A nanobody against BamE, swap by swap

The target was BamE, outer membrane protein assembly factor, from Cytophagales: MKIIKNSFWVVALFLSLIGCTSAPDRIGDLDLKKWRSDRGGCEGIRKNQLADFKKIESQLLNKHIDEVGQLLGRPDIHQLGGRDQKFYVYFFEKGTHCTDITKKSEGQKVILRFNAIGYLAEVTHQTKPL
The binder we started from was a nanobody of 124 residues: QVQLQESGGGLVQPGGSLRLSCAASGRTSSDYTMGWFRQAPGKGREFVASISDLFDSEDYTDSVKGRFTISRDNAKNTMYLQMNNLKPEDTATYYCARSRHYFLTDKEEDYDHWGQGTQVTVSS

Predicted complex (target, then binder):
Amino acid sequence: MKIIKNSFWVVALFLSLIGCTSAPDRIGDLDLKKWRSDRGGCEGIRKNQLADFKKIESQLLNKHIDEVGQLLGRPDIHQLGGRDQKFYVYFFEKGTHCTDITKKSEGQKVILRFNAIGYLAEVTHQTKPL
Amino acid sequence: QVQLQESGGGLVQPGGSLRLSCAASGRTSSDYTMGWFRQAPGKGREFVASISDLFDSEDYTDSVKGRFTISRDNAKNTMYLQMNNLKPEDTATYYCARSRHYFLTDKEEDYDHWGQGTQVTVSS
Repeated sequence: MKIIKNSFWVVALFLSLIGCTSAPDRIGDLDLKKWRSDRGGCEGIRKNQLADFKKIESQLLNKHIDEVGQLLGRPDIHQLGGRDQKFYVYFFEKGTHCTDITKKSEGQKVILRFNAIGYLAEVTHQTKPL
Repeated sequence: QVQLQESGGGLVQPGGSLRLSCAASGRTSSDYTMGWFRQAPGKGREFVASISDLFDSEDYTDSVKGRFTISRDNAKNTMYLQMNNLKPEDTATYYCARSRHYFLTDKEEDYDHWGQGTQVTVSS
């Protein structure tokens, strides 16, 4: 049964190659494992990472939304906009959003705008209600 | 391109109310953040309020919180500023503006389309 052996060997080799790759756990001084562990900035970890985030944010420009999401983890807010744009919001500070995500929060945050084809086009920091 | 036209300004006594309107025409879109600014004679233009329909949020400068309400009627392409309990220090030319952004901003440089302004005068 020559065909079965060859197909099995090819599948095993392919799976082995996939297992050799991983996403980085750091960008510059920004610790992405700590970042992902503090959803919404509600544990106070992301607050201390603001300076490190600002140092690397230009490296995120022109990355695809899937790659940015893999690096930064699930956004705290995911909003669809006009012209097929998408917005990811990440909070650095705890606020009212930590107990009720539907409440507007003045906590320090970053807004990532992805263009119509899914590439990061703009990074904006603010404290306005969101 | 979009054109913005303010209306509803006028002379009012202290404690009175006015409702400003900002009609948009041309290339309109409800997704862009809209705002109100004002300029008193001899002063710089200052932020009053902004509204983001996309994020369902509003912001106000501290001196107007609780007295002014920004709102939007997308079917009419019109933004409003309801101004209650008016004070002499509210006297200014009021401008509506549209931002290039979809989120709230109080920065004048983030607004790239402006109306011609409407005068509000609060005096006895």

BamE is a small lipoprotein of the machinery that folds proteins into the bacterial outer membrane. Everything that follows, structures and outcomes alike, was computed; nothing was measured at the bench.

The site combined a strand surface with nearby loops. The target's strands offered Gln79, Leu80, Gly81, Gly82, Gln85, Phe87, Val89, Ile111, Glu122, Thr124 and Gln126. Its loops added Arg83, Lys104, Lys128, Pro129 and Leu130. So there was a greasy patch around Phe87 and Ile111, a pair of glycines with no side chains to fill space, and several positive charges.

Three binder loops met this surface. In CDR1, Asp31 and Tyr32 sat over Gly82 and Arg83. In CDR2, Leu54 and Phe55 lay against Gln79 and Phe87, while Asp59 formed a salt bridge with Lys128. In CDR3, Tyr102, Phe103 and Leu104 ran across the strands, and Asp106 made a second salt bridge with Lys128. Each round put one or two swaps on the running best, which at first was the starting design.

1. The first round put tyrosine in place of Asp31 in CDR1 and tyrosine in place of Phe103 in CDR3. The Asp31 side chain had hydrogen-bonded to the backbone of the target's Gly82, and Phe103 had rested on the target's Ile111 and Thr124. Our model suggested that the pair of swaps did not appreciably affect recognition of the target, and the running best stayed as it was. Tyr31 gave up the hydrogen bond but lay against Gly81 and Gly82. Tyr103 kept Thr124 and lost Ile111, and the binder's Leu54 lost its touch on Gly81. Gains and losses may roughly have cancelled, though the two swaps were never separated.

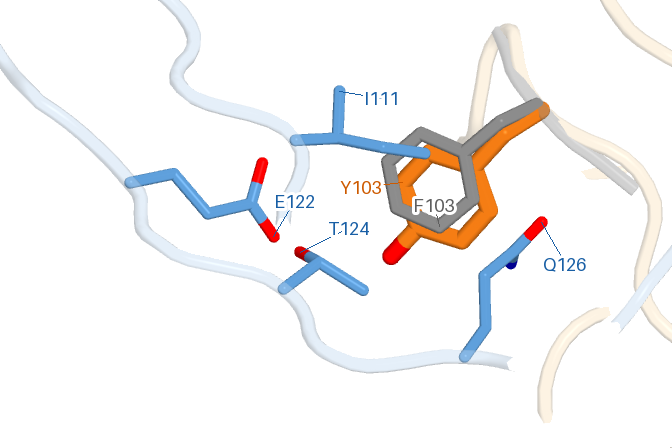
Tyrosine in place of Phe103, near the target's Ile111, Glu122, Thr124 and Gln126; the old side chain is gray, the new one orange and the target's residues blue. Only one of the repeated predictions is pictured each time, with dashes for its possible hydrogen bonds; the description keeps to bonds found in a majority of the models.

2. The next round put asparagine in place of Tyr32 in CDR1 and tyrosine in place of Leu104 in CDR3. Tyr32 had hydrogen-bonded to the target's Arg83. Leu104 had lain against Lys128 and Pro129, with its own backbone hydrogen-bonded to Gln126. Together these swaps made predicted binding much weaker, so neither was carried forward. The model no longer settled on one way of docking, which leaves no new contacts to read. Asparagine is shorter than tyrosine and may not have reached Arg83, while tyrosine is bulkier than leucine, but the round can't say which change did the harm.

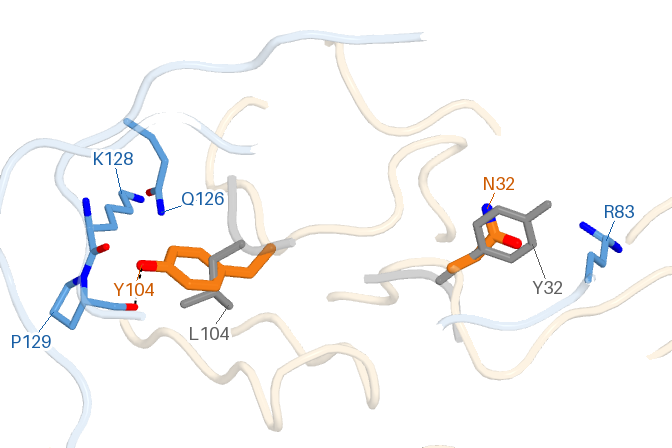
Tyrosine in place of Leu104 and asparagine in place of Tyr32, with the target's Arg83, Gln126, Lys128 and Pro129.

3. Then came valine in place of Leu54 in CDR2, with methionine in place of Tyr102 in CDR3. Leu54 had covered Gln79, Gly81 and Phe87 on the target. Tyr102 had hydrogen-bonded to Gln85 and lain against both Gln85 and Phe87. With these two swaps, predicted binding improved by a large margin, and the pair became the running best. Val54 kept to Gln79, adding a hydrogen bond from its backbone, and Met102 spread over Gly81, Gly82 and Phe87. Asp31 now rested against Gly82 instead of hydrogen-bonding to it. A likely reason is that a flexible, nonpolar methionine suited the glycines and Phe87, with the smaller valine leaving it room, but the credit belongs to the pair.

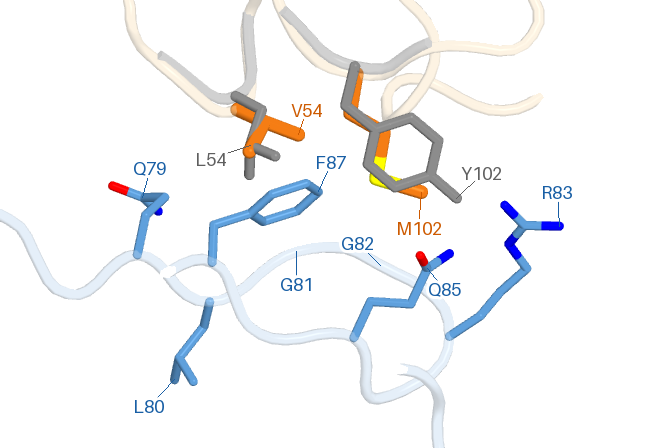
Methionine in place of Tyr102 and valine in place of Leu54, with the target's Gln79, Leu80, Gly81, Gly82, Arg83, Gln85 and Phe87.

4. On that new background, the round put phenylalanine in place of Asp31 and serine in place of Asp106. Asp31 had been resting on the target's Gly82, and Asp106, in CDR3, had held its salt bridge with Lys128. Our model suggested that this combination severely hindered recognition of the target, and the running best stood. No dependable docked arrangement came back. Serine carries no charge, so it could not have kept the salt bridge; whether that or the phenylalanine mattered more was still open.

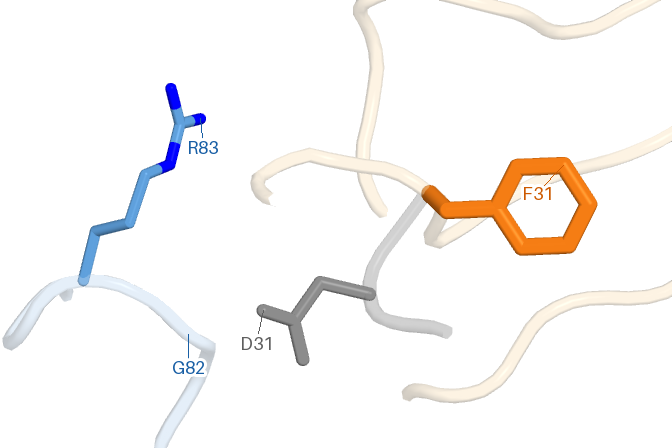
Phenylalanine in place of Asp31, laid onto the earlier design's pose, with the target's Gly82 and Arg83.

5. This round stayed in CDR3, with glutamate in place of Leu104 and glutamine in place of Asp106. Leu104 had covered the target's Lys128 and Pro129 and hydrogen-bonded through its backbone to Gln126, and Asp106 had paired with Lys128. The two swaps made predicted binding far weaker and were dropped. Again the model was unsure where the binder sat. Glutamine is polar but uncharged, so the salt bridge at 106 would have gone, and glutamate replaced a greasy side chain with a charged one. Either could have hurt, and the round doesn't divide the blame.

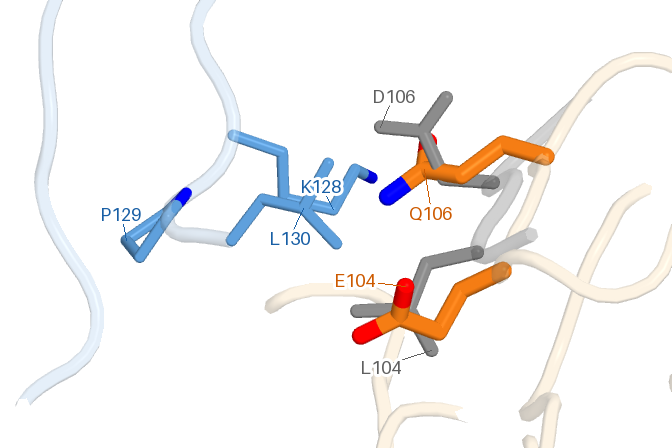
Glutamate in place of Leu104 and glutamine in place of Asp106, with the target's Lys128, Pro129 and Leu130.

6. Here phenylalanine in place of Asp31 was tried alone. The old aspartate had sat against the target's Gly82. With this single swap, predicted binding weakened greatly, and the running best was unchanged. Phe31 found no lasting contact on the target, and the rest of the interface shifted. Val54 moved from Gln79 to Phe87, Phe55 picked up Val89 and Ile111, Met102 lost Gly82, and Leu104 lost its backbone hydrogen bond to Gln126. A large, greasy ring in place of a small, charged side chain may have displaced the loops around it. The swap was enough to do serious predicted harm by itself, so round 4 says little about serine at 106.

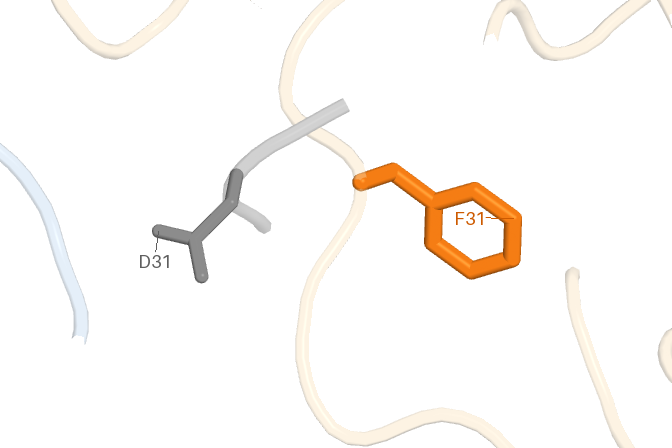
Phenylalanine in place of Asp31, with the old binder laid onto the new pose; no target residue is close enough to be drawn.

7. Next was valine in place of Thr105, in CDR3 between Leu104 and Asp106. Thr105 had made no steady contact with the target. Our model suggested that the swap enhanced recognition of the target, a plain gain, and it joined the running best. Yet Val105 made no steady contact either, and no other contact changed. The contacts don't explain this one.

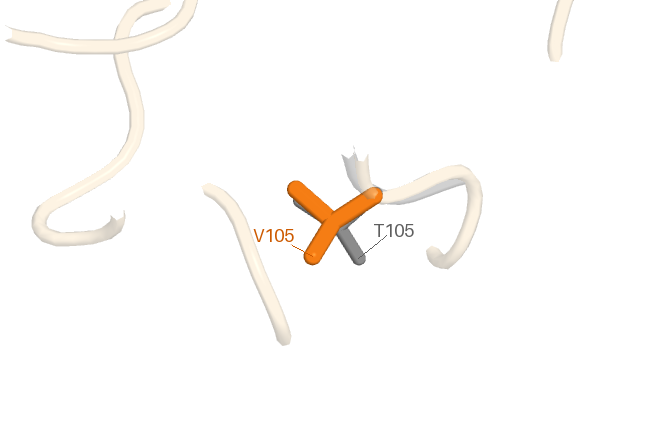
Valine in place of Thr105; no target residue is close enough to be drawn.

8. This round tested lysine in place of Asp106. The aspartate had lain against the target's Lys128 and formed a salt bridge with it. The swap made predicted binding much weaker, and the aspartate stayed. No firm docking arrangement survived. The likely reason is charge: an attractive pair became two positive groups facing each other. Unlike the earlier changes at 106, this one was made alone.

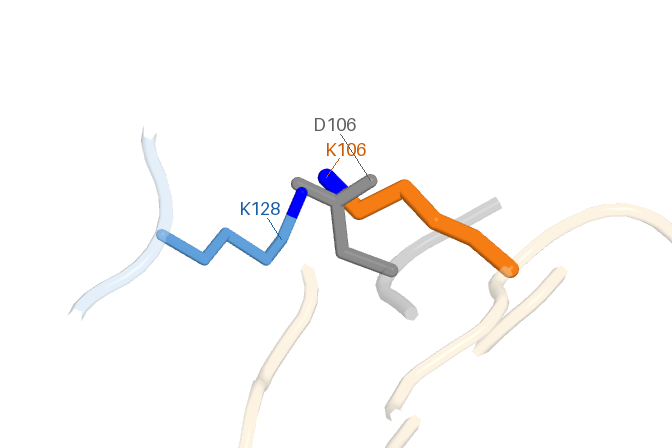
Lysine in place of Asp106, with the target's Lys128.

9. Back in CDR2, the round put histidine in place of Val54 and isoleucine in place of Glu58. Val54 had rested on the target's Gln79 and hydrogen-bonded to it through its backbone, while Glu58 had only grazed Pro129. With both swaps in place, predicted binding weakened badly, and neither was kept. The docked position became uncertain. Histidine is larger and more polar than valine, which may have disturbed the fit beside Gln79, but the isoleucine can't be ruled out as a cause.

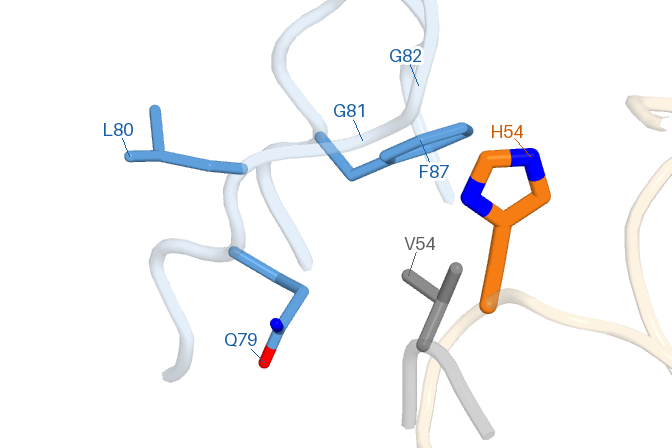
Histidine in place of Val54, with the target's Gln79, Leu80, Gly81, Gly82 and Phe87.

10. The next pair was threonine in place of Ser57 in CDR2 and histidine in place of Arg100 in CDR3. Ser57 had made only marginal contact with the target's Lys104 and Pro129. Arg100 had a mixed position, in a salt bridge with Glu122 but close to the like charge of Arg113. Our model suggested that the two swaps together enhanced recognition of the target, a plain step up, and both were carried forward. Thr57 now lay against Lys104 and Pro129, and its side chain hydrogen-bonded to the backbone of Pro129. His100 made no steady contact, and Leu104 let go of Pro129. Threonine's extra methyl group probably helped it fill the space by Pro129, though the share due to histidine is unknown.

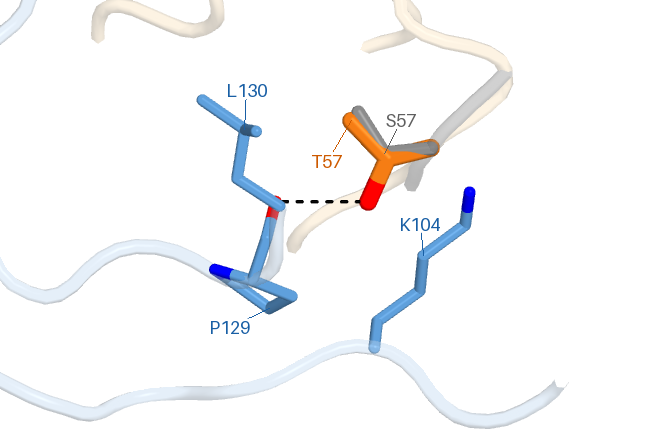
Threonine in place of Ser57, with the target's Lys104, Pro129 and Leu130.

11. This round put isoleucine in place of Met102. The methionine had been covering the target's Gly81, Gly82 and Phe87. The swap made predicted binding far weaker, and methionine stayed. Ile102 kept Phe87 but lost both glycines, and Asp31 lost its contact with Gly82 as well. Both side chains are nonpolar, so greasiness alone was not enough; isoleucine is branched and shorter, and probably could not cover the same ground.

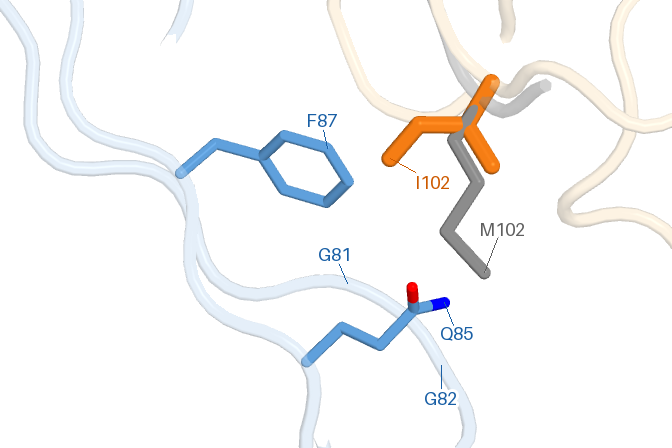
Isoleucine in place of Met102, with the target's Gly81, Gly82, Gln85 and Phe87.

12. Then came isoleucine in place of Thr57 and isoleucine in place of Asp59, both in CDR2. Thr57 had held Lys104 and Pro129, with its hydrogen bond to the backbone of Pro129. Asp59 had formed a salt bridge with Lys128 and lain against Pro129. With the two isoleucines, predicted binding weakened drastically, and the running best held. The model gave no pose it could stand behind. Isoleucine can neither make that side-chain hydrogen bond nor carry a charge, so both polar links would have been lost at once.

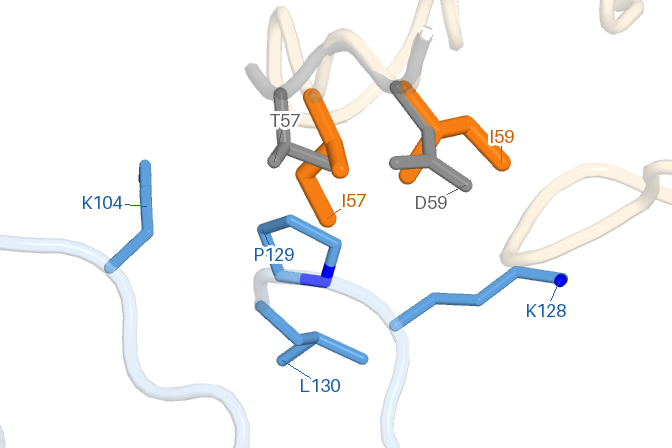
Isoleucine in place of Thr57 and of Asp59, laid onto the earlier design's pose, with the target's Lys104, Lys128, Pro129 and Leu130.

13. The same two positions came up again, with valine in place of Thr57 and glutamate in place of Asp59. The old contacts were those just described: Thr57 on Lys104 and Pro129, Asp59 on Lys128 and Pro129. Our model suggested that this milder pair also severely hindered recognition of the target, and it was set aside. Once more the docking was not settled. Valine is close to threonine in size but lacks its hydroxyl, and glutamate keeps the charge on a longer side chain. The lost hydrogen bond is one plausible cause, the extra length another.

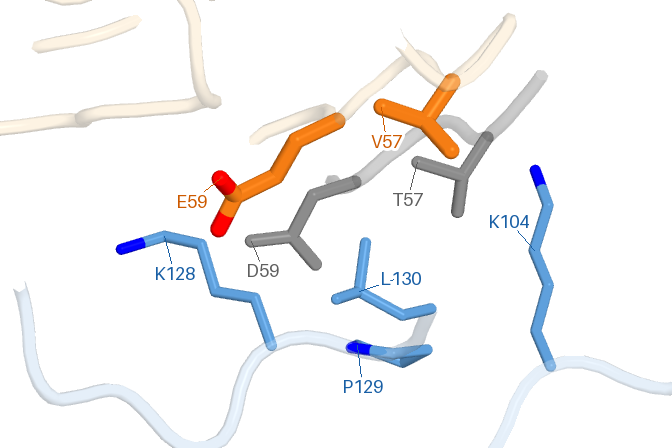
Valine in place of Thr57 and glutamate in place of Asp59, with the target's Lys104, Lys128, Pro129 and Leu130.

14. In CDR3, this round put arginine in place of Phe103. The phenylalanine had sat among the target's Phe87, Ile111 and Thr124. The swap made predicted binding much weaker, and Phe103 stayed. No clear docked position remained. The likely reason is that a charged side chain was a poor substitute for an aromatic ring beside Phe87 and Ile111.

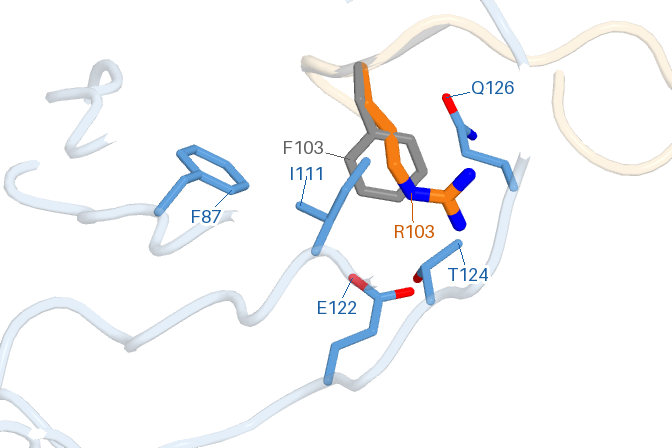
Arginine in place of Phe103, laid onto the earlier design's pose, with the target's Phe87, Ile111, Glu122, Thr124 and Gln126.

15. A gentler change followed, methionine in place of Leu104. The leucine had lain against the target's Lys128, with its backbone hydrogen-bonded to Gln126. With this swap, predicted binding weakened by a large margin, and leucine was retained. Met104 itself looked well placed, keeping both of those contacts and adding Pro129. Its neighbours paid, however: Thr57 and Asp59 both lost Pro129, and Met102 lost Gly81. The longer side chain may have crowded them away from Pro129, though these shifts hardly seem enough to account for so large a drop.

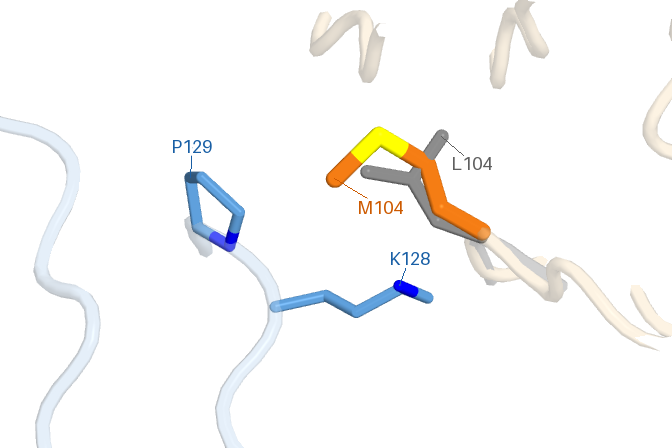
Methionine in place of Leu104, with the target's Lys128 and Pro129.

16. This round put tryptophan in place of Asp53 in CDR2. Asp53 had made no steady contact with the target. Our model suggested that the swap did not appreciably affect recognition of the target, and the running best was left alone. Trp53 made no steady contact either. The one change was that Phe103 also reached Glu122, with no clear benefit. A side chain that stays off the target has little direct means of helping, however large it is.

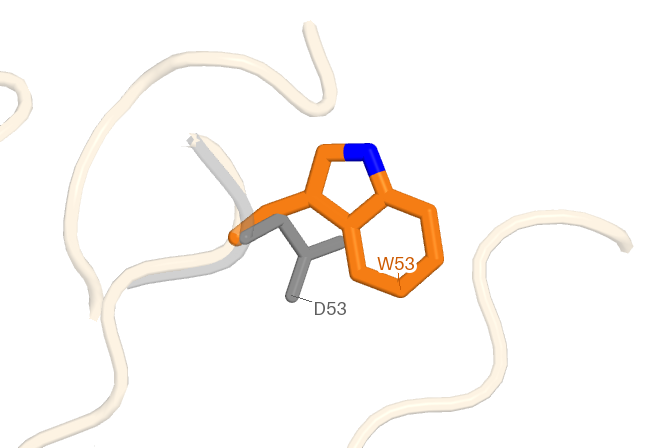
Tryptophan in place of Asp53; no target residue is close enough to be drawn.

The overall best was therefore the running best from round 10, carrying Val54, Thr57, His100, Met102 and Val105. It was predicted to bind far better than the starting design, with a confidently modelled interface: QVQLQESGGGLVQPGGSLRLSCAASGRTSSDYTMGWFRQAPGKGREFVASISDVFDTEDYTDSVKGRFTISRDNAKNTMYLQMNNLKPEDTATYYCARSHHMFLVDKEEDYDHWGQGTQVTVSS

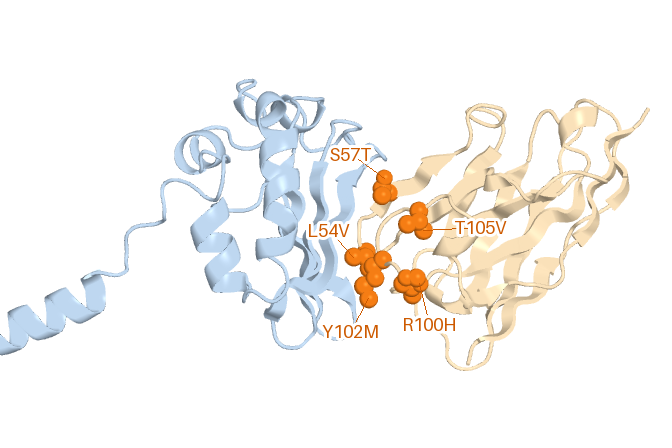
The whole final complex, with the target in pale blue, the binder in pale orange, and the side chains that differ from the start as orange spheres.

So what does this target want from a binder? The predictions favor a nonpolar, aromatic and acidic mix, each kind in its own place. Over the target's Gly81, Gly82 and Phe87, position 102 did best with a flexible, nonpolar methionine; branched isoleucine failed there on its own. Position 103 wants an aromatic ring against Phe87, Ile111 and Thr124. Phenylalanine was kept, tyrosine came out level in a paired swap, and arginine failed alone.

Near the target's Lys128, the predictions favor acid at binder positions 106 and 59. Lysine at 106 failed by itself, which is the clearest case. At 59 even glutamate was in a losing pair, so aspartate is the safer choice, though its part was never isolated. Position 57 favors threonine, which can both touch Pro129 and hydrogen-bond to its backbone; valine and isoleucine fared badly there, but always alongside a change at 59.

Position 104 wants leucine: methionine failed alone, and tyrosine and glutamate failed in pairs. Position 54 seems to favor small, nonpolar valine, again on paired evidence. At 31, avoid phenylalanine; aspartate is the safe choice, and tyrosine was tolerated in the starting background. Keeping Tyr32 near Arg83 looks sensible, though its only replacement was tested in a pair. Phe55 and Asp56 also made contacts in the final model but were never varied, so their importance is untested.

Last, the gain from valine at 105 shows that a position off the interface can still matter to the prediction, even when the contacts don't say why.